# Reshaping a nanobody's loops against a CCHC-type domain-containing protein

The target was a CCHC-type domain-containing protein from Paralvinella palmiformis, or possibly one domain of it.

Target sequence: MRTALSSNVQGVSNRMTRTPSSAVRTDPDRIRKTKDIRSRTLMLKLDPAGKPYSRLDVVLALANTALFKENFENLECLGPLSRNAEWYVTLKDDESKLKLINEVIKVNGKLGHFLPAGVSEYRARIHWLPRWIDNNSLWETLQSYKEIEVKQITSDKSTINFNPSINLKHTYIGPRSVIITTDKIENIPHIIKIKDPIFGEEREALVTVPHTPPLCLRCKGTGHVRAECGTPYCTACRQYSHRM

Starting nanobody, numbered sequentially: QVQLVESGGGLVQAGGSLRLSCAASGRTFRDFSFGWFRQAPGKEREIVGAISRLGANTYYADSVRGRVTISRDYAQNTVYLQMNSLKPEDTAVYYCAATERGLSPNGLGEGQFDYWGQGTQVTVSS

Here is the predicted structure of the unmutated complex.
């Protein structure tokens, strides 16, 4: 279902130069202008399989939306992010943004959709969960992390289909796939503690996000897995505090 | 504790549009998810839609999907319900509600919201 947007205020295109000494403090007017621009900005998420996307490709697709079918007067800024499959779309007002956010567009034969600027979806997987921990219990546990929101939880199934007698495609395998929305990937914990809803027994569950630095299960550092861990262990202090 | 005050209700012709506002005060606006509910005469209160703390997740009831949009303004601590293509069956008292919890992907109801406004009347004439 559609997600709502973070809000921002109009007027950032006319930035004023300040005295050099004011650069280190946060000006209330600058904060308001920045919030205004963010509130009117969407991130257009395109399929990487359709790259490269030209600006004209995107404009032609936008022209098929209700907001832009007559003209582009409400478009303030359109530009790609460092990856050509993500584009910032800044509208001149919140009403225009709200009309556009619910659209699904097609560019180069691939679908695209809009998200609020500064908030992204992450496809996480949560491991080490026995079958009797239900998805409501998982959702309740995740509520303690105020900077993330859960959009979807699904229970993973096996892909094993070796032959007709060994076909496990209906079998749950333990992990849950979770769509998490947040403005910083660092808000997503590597380990969560979840209580058994019946017996109250607390257990740890590992959270992974594809294409992000993994947690090492040996040293608890990030950027490598246990099999690749080179972090030294000091037997004298029994810690991984000596990086050599 | 958060205090919620709805406004923007009134009489509108079928096919018309109306924007309801919910001003929130008392506690940090960013900590709350918000919902809009409505209650027609003789009926139980029902959810219209909801918006998460970050504004990234929204929910809309099937009866209004495609005709309403929920938004929030963090600078003005206000939640909006934009209603378009209004029908006589949309006539109801509309309530703003808040909770410090996120929106459950497993279903939403009034029991998940802790704070409520006084309501604002919306009347749609044919």
């Amino acid at each position: 279902m559609r997600t709502a947007l973070s809000s921002n205020v109009q007027g950032v295109s006319n930035r004023m130069t300040r005295t050099p000494s004011s650069a280190v403090r946060t000006d209330p007017d600058r904060i308001r202008k920045t919030k205004d621009i963010r509130s009117r900005t969407l991130m257009l998420k395109l399929d990487p399989a359709g790259k490269p996307y030209s600006r004209l490709d995107v404009v032609l697709a936008l022209a098929n939306t209700a907001l832009f079918k007559e003209n582009f007067e409400n478009l303030e800024c359109l530009g790609p992010l460092s990856r050509n499959a993500e584009w910032y779309v800044t509208l001149k007002d919140d009403e225009s943004k709200l009309k556009l956010i619910n659209e699904v567009i097609k560019v180069n034969g691939k679908l695209g959709h809009f998200l609020p600027a500064g908030v992204s979806e992450y496809r996480a997987r949560i491991h080490w969960l026995p079958r009797w921990i239900d998805n409501n219990s998982l959702w309740e546990t995740l509520q303690s992390y105020k900077e993330i929101e859960v959009k979807q939880i699904t229970s993973d199934k096996s892909t094993i289909n070796f032959n007709p007698s060994i076909n496990l495609k209906h079998t749950y395998i333990g992990p849950r796939s979770v769509i998490i929305t947040t403005d910083k990937i660092e808000n997503i914990p590597h380990i969560i503690k979840i209580k058994d809803p019946i017996f109250g027994e607390e257990r740890e569950a590992l959270v992974t996000v594809p294409h992000t630095p993994p947690l090492c299960l040996r040293c608890k550092g990030t950027g490598h897995v246990r099999a690749e861990c080179g972090t030294p262990y000091c037997t004298a202090c029994r810690q991984y505090s000596h990086r050599m | 504790q958060v205090q919620l005050v709805e406004s923007g209700g009134g009489l509108v012709q079928a096919g018309g549009s109306l924007r309801l506002s919910c001003a929130a005060s008392g506690r940090t606006f960013r900590d709350f998810s918000f919902g809009w509910f409505r209650q027609a005469p003789g009926k139980e209160r029902e959810i219209v839609g909801a918006i998460s703390r970050l504004g990234a997740n929204t929910y809309y009831a099937d009866s209004v999907r495609g005709r309403v949009t929920i938004s929030r303004d963090y600078a003005q601590n206000t939640v909006y319900l934009q209603m378009n293509s209004l029908k006589p069956e949309d006539t109801a008292v509309y309530y703003c509600a808040a909770t410090e919890r996120g929106l459950s992907p497993n279903g939403l109801g009034e029991g998940q919201f802790d704070y409520w406004g006084q309501g604002t009347q919306v009347t749609v004439s044919s």

All structures and binding outcomes here are computer predictions, not measurements.

## CDR2 and the target's E149

L54Y replaced a CDR2 leucine that lay against the target's E149 and hydrogen-bonded to it through the backbone. Against the starting design, this variant lost heavily on predicted affinity. No reliable pose emerged, perhaps because the loop, as positioned, could not accommodate a ring.

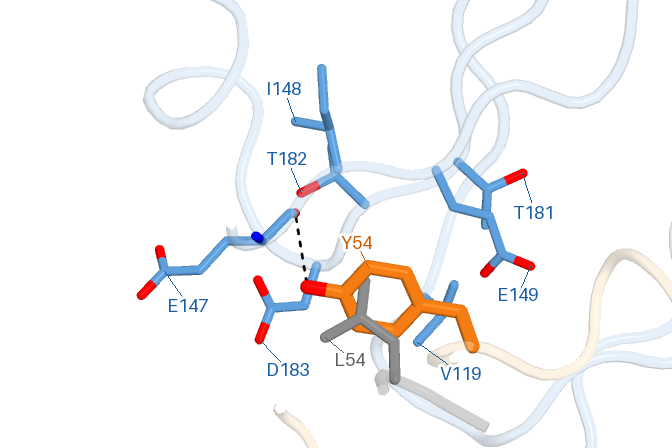
L54Y near the target's E147, I148 and E149, with the old side chain gray, the new one orange and target residues blue. In every panel, a dashed line is a polar contact in that particular model; a bond that most other predictions lack is treated as absent in the text.

G55F/A56Y enlarged the next two residues: G55 had grazed the target's E149, and A56 had rested on its V119. The modelled complex was tighter, and this became the running best. The binder shifted, setting F55 against the target's V119, E149, T181 and T182, and Y56 against its L98, I101 and P116. Together, the rings probably buried nonpolar surface that the small residues could not reach.

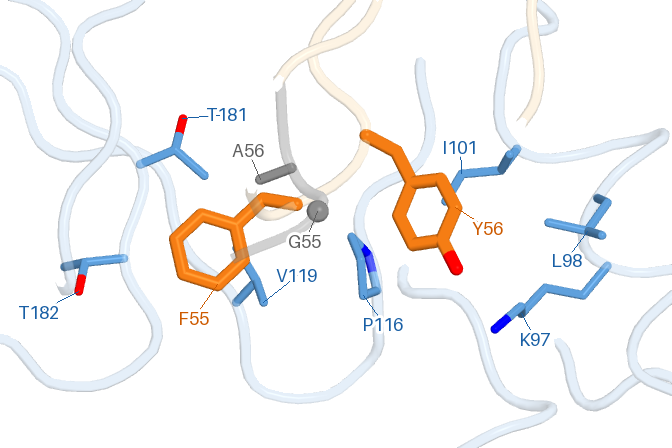
G55F/A56Y with the target's L98, I101, P116, V119, T181 and T182.

## CDR3 and the target's W139

I51P/L103G/P105L changed two loops. In CDR2, I51 had only brushed the target's N102. In CDR3, L103 had made a backbone hydrogen bond to the target's W139, while P105 lay against W139 and the V150–I153 strand. The target was predicted to find this variant a far looser partner. It had no dependable pose, and the three substitutions could not be separated here.

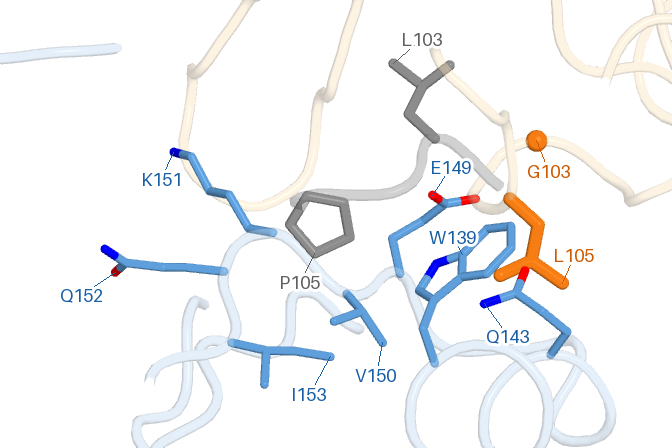
P105L and L103G, laid onto the earlier pose beside the target's W139 and V150–I153.

L103G alone removed the side chain from the residue whose backbone bonded to the target's W139. The result was a large loss of predicted affinity, again without a credible pose. Glycine can make the same bond, so the leucine may instead have held the loop in shape.

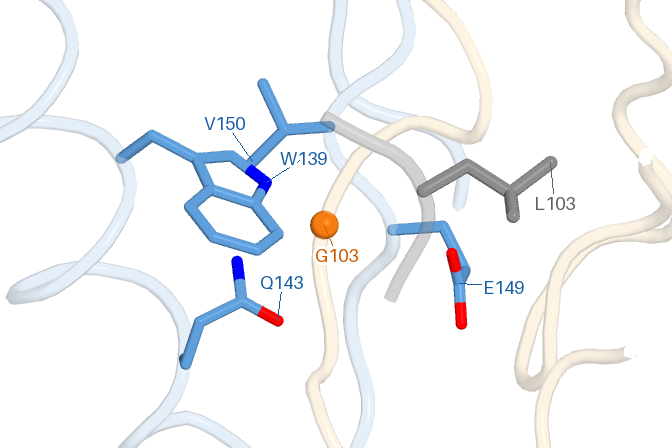
L103G, laid onto the earlier pose near the target's W139 and Q143.

## CDR2 and the surface around V119

S52H/F55I/Y56F altered a serine that skimmed the target's E149, along with the rings resting on its V119 and L98 patches. According to the prediction, this made the binder much worse at holding the target. No trustworthy pose appeared. Crowding at 52, the missing ring at 55 or the missing hydroxyl at 56 could each have contributed.

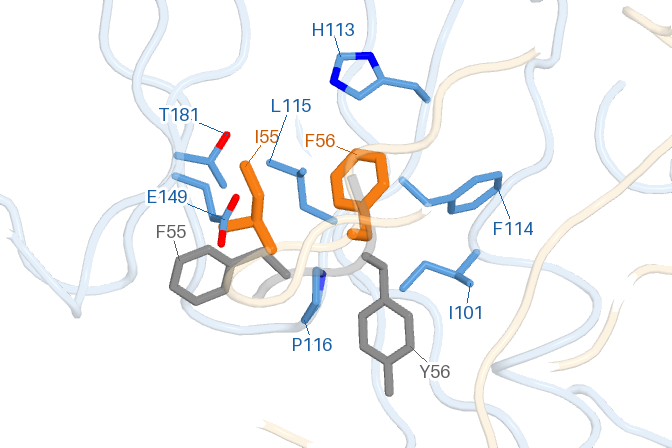
F55I and Y56F, laid onto the earlier pose near the target's I101, P116 and T181.

F55G/Y56A/S104E removed both rings from those patches and replaced a CDR3 serine lying on the target's W139. Against the running best, it lost badly on computed affinity and found no convincing pose. This was simply the starting design plus S104E, and the start did have a pose, so the glutamate was probably harmful too, perhaps repelled by the target's E140.

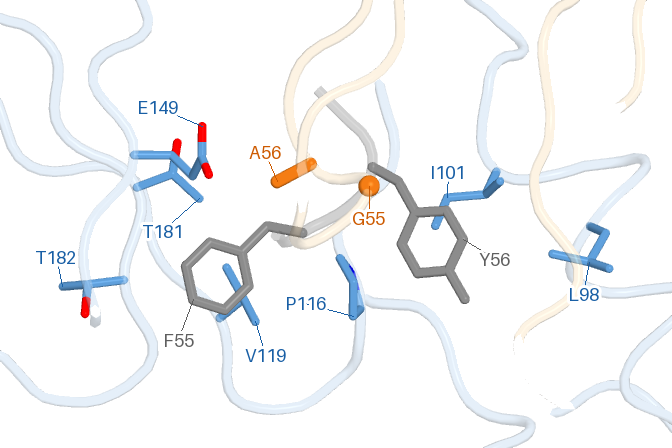
F55G and Y56A, laid onto the earlier pose near the target's L98, I101, P116 and V119.

## The target's K146–E149 stretch

L54Y was then tested alongside F55 and Y56, where the leucine touched the target's E147 and E149 and kept its backbone bond to E149. The predicted complex was tighter, making this the running best. Y54 lay along the target's K146, E147 and I148, and CDR1 gained salt bridges, from R30 to the target's E147 and from D31 to its K146, although D31 also approached the like-charged E147. The earlier shift in pose had probably made room for a tyrosine that the starting design could not use.

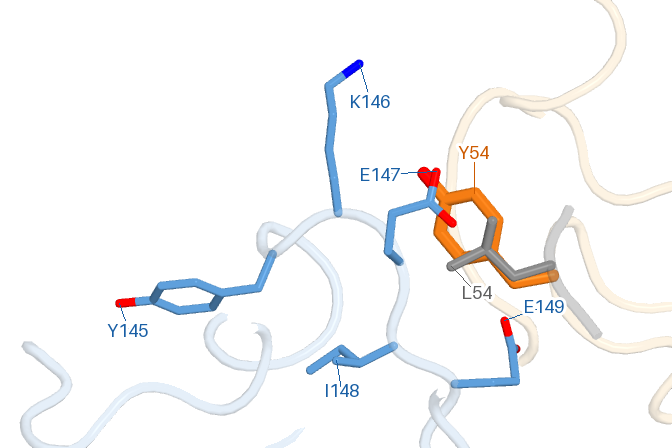
L54Y beside the target's Y145–E149.

## Polar contacts at the target's N136 and N102

N106Q lengthened a CDR3 side chain that hydrogen-bonded to the target's N136. In the model, the target found this a much looser partner. Q106 scarcely reached N136, and the binder also lost R101's salt bridge to the target's E140 and G102's backbone bond to its Q143. The shorter amide had apparently helped anchor the whole loop.

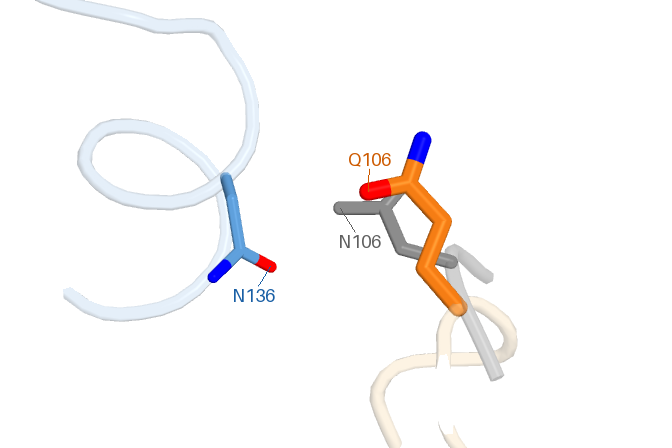
N106Q and the target's N136, with the old binder laid onto the new pose.

T58G stripped a CDR2 side chain that rested on the target's N102. Predicted affinity fell sharply. G58 made a backbone hydrogen bond to N102, so the contacts hardly explain so large a drop, though glycine may have loosened the loop.

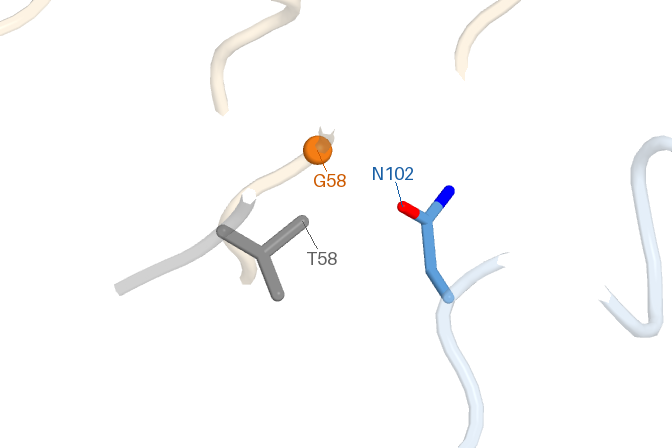
T58G beside the target's N102.

## Both loops along the E149 strand

F55W/N57R/S104G changed three binder residues. F55 had covered the target's V119, E147, I148 and T181–D183, N57 had grazed its E149 and K151, and S104 had leaned on its W139. The prediction made this binder worse at holding the target. W55 spread farther, reaching the target's P116 and E149, but R57 made only glancing contacts and G104 nearly let go of W139. The broader ring evidently did not make up for the costs of the combination.

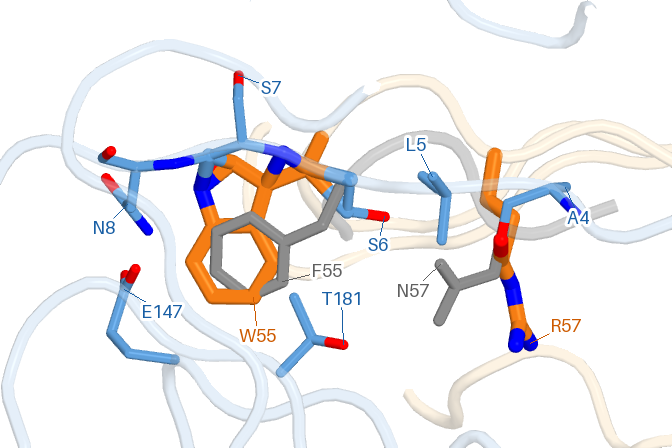
F55W and N57R with the target's A4–N8, E147 and T181.

S52G/S104N/N106Q replaced the serines lying on the target's E149 and W139, plus the asparagine bonded to its N136. This variant won on predicted affinity and became the running best. N104 stayed on W139 and took over the hydrogen bond to N136, while Q106 and G52 made only faint contact. That handover may explain why N106Q was now tolerated. The binder's R53 also gained a backbone bond to the target's E149, but no single substitution could be credited.

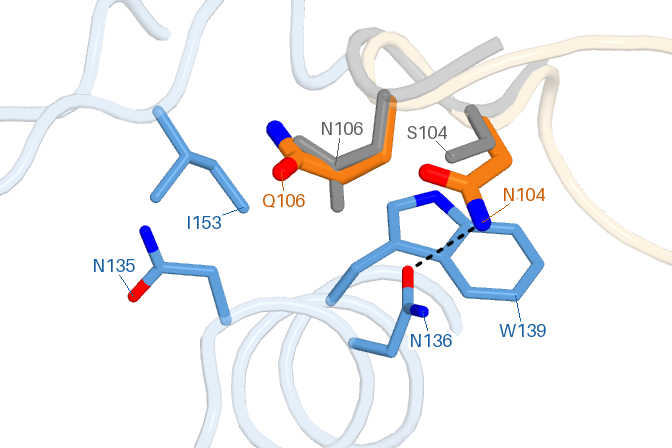
S104N and N106Q with the target's N135, N136, W139 and I153.

G52K/Y54D put charges into CDR2. G52 had skimmed the target's E149, while Y54 lay along its K146–I148 and hydrogen-bonded to E147 and E149. The complex was predicted to be far looser than with the running best, and no firm pose emerged. An aspartate between two target glutamates would plausibly be repelled, and lysine may have crowded the loop.

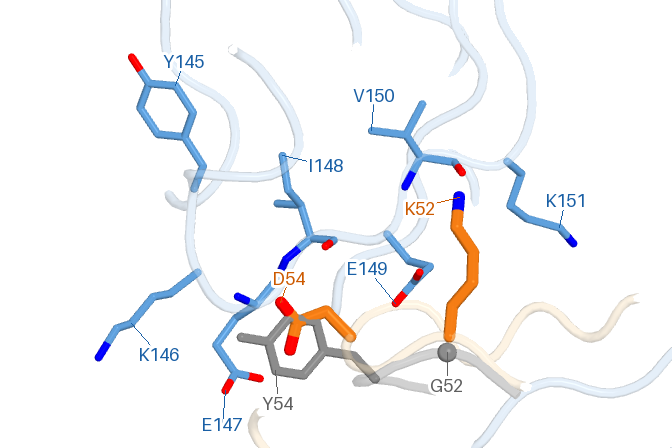
Y54D and G52K, laid onto the earlier pose along the target's Y145–K151.

G52K/P105I changed the same glycine together with the proline nestled against the target's W139 and V150–Q152. The target was expected to find this a far looser partner. K52 touched E149 without forming a salt bridge, and I105 kept only a trace of contact with W139. Losing the proline's compact fit probably mattered, although lysine may have shared the blame.

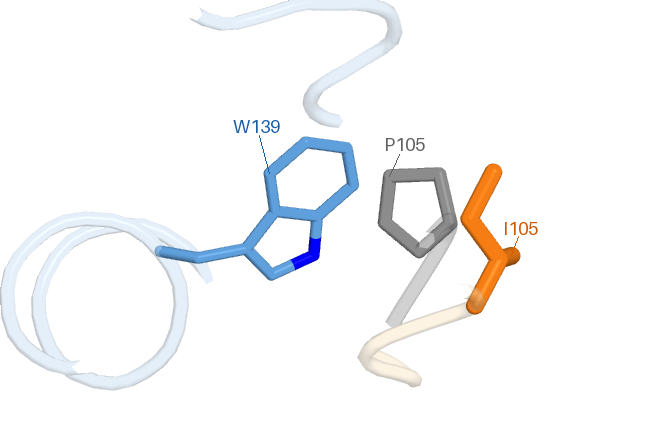
P105I and the target's W139, with the old binder laid onto the new pose.

## Binder position 54 and its partners

Y54S removed the ring lying along the target's K146–I148. Computed affinity dropped. S54 just brushed the target's K146 and E149, and the binder lost both R30's salt bridge to E147 and Y56's backbone bond to the target's N102. The tyrosine seemed to steady contacts beyond its own.

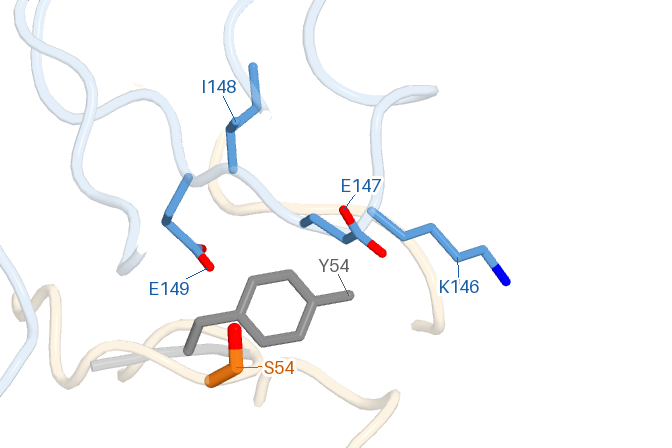
Y54S beside the target's K146–E149.

Y54H/F55K/R101N replaced that tyrosine, the phenylalanine on the target's V119 and T181–D183, and an arginine that lay on its W139 and Q143 and paired with E140. By prediction, the binder became far worse at holding the target. The pose moved: H54 touched E149, K55 found no stable partner, and N101 kept only W139. The binder's Y56 also left the target's L98 and I101. Losing ring packing and a salt bridge together probably unseated it.

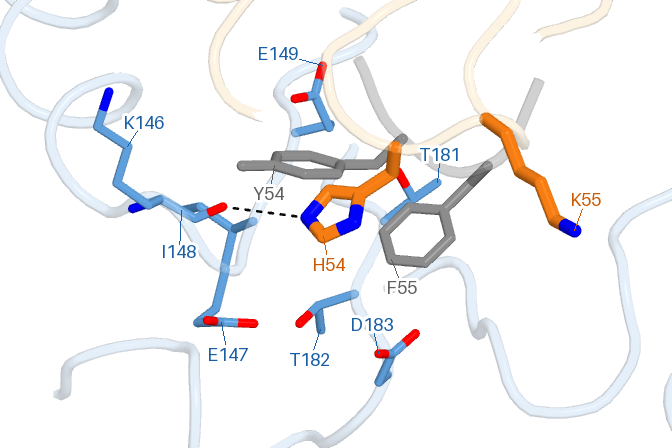
Y54H and F55K with the target's K146–E149 and T181–D183.

Y54V/R101E again changed the tyrosine on the target's K146–I148 and the arginine paired with its E140. Against the running best, it lost by a wide margin on modelled affinity. V54 made little contact, E101 kept only W139, and the binder's R30 lost its salt bridge. The steeper fall than with Y54S may reflect a negative charge placed near E140, though that was never tested alone.

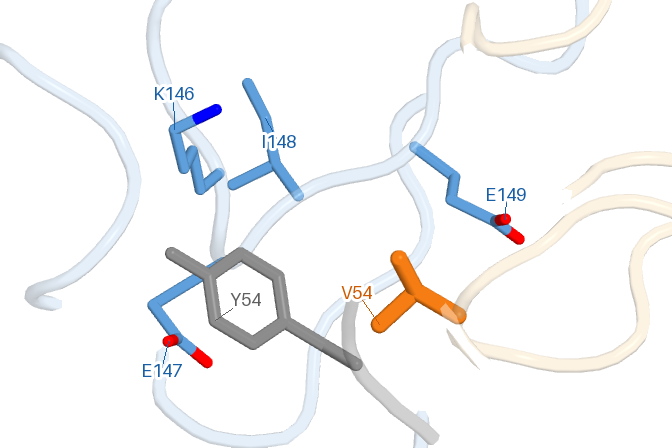
Y54V beside the target's K146–E149.

## What this target wants

The best design carried S52G/L54Y/G55F/A56Y/S104N/N106Q. It was predicted to bind far better than the start, with moderate confidence in its interface.

Final sequence: QVQLVESGGGLVQAGGSLRLSCAASGRTFRDFSFGWFRQAPGKEREIVGAIGRYFYNTYYADSVRGRVTISRDYAQNTVYLQMNSLKPEDTAVYYCAATERGLNPQGLGEGQFDYWGQGTQVTVSS

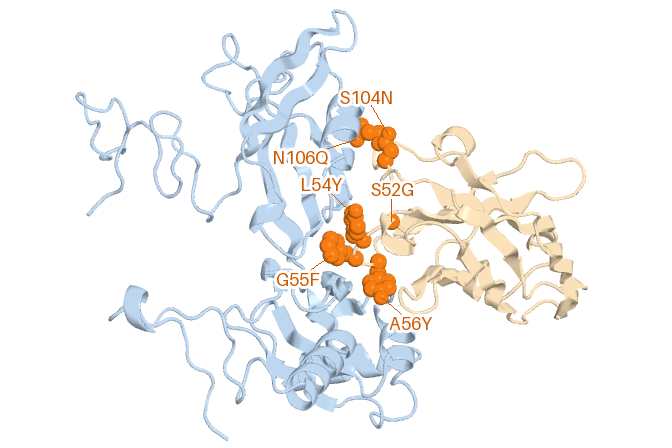
The whole final complex, with the target pale blue, the binder pale orange and side chains differing from the start as orange spheres.

The predictions favored three consecutive aromatic residues in CDR2: Y54 along the target's K146–I148, F55 on its V119 and T181–D183, and Y56 on its nonpolar L98, I101 and P116. The tyrosine at 54 helped only once the other two rings were present.

In CDR3, they favored keeping leucine at 103, proline at 105 against the target's W139, and an asparagine at 104 or 106 to hydrogen-bond with its N136. The binder's R30 and R101 supplied positive partners for the target's E147 and E140.

The models argued against glycine at binder position 58 or 103, a small residue in place of Y54, and lengthening N106 without another partner for the target's N136. Variants with bulky residues at 52, or acids at 54, 101 or 104, also fared poorly, though each of those was tried alongside other substitutions.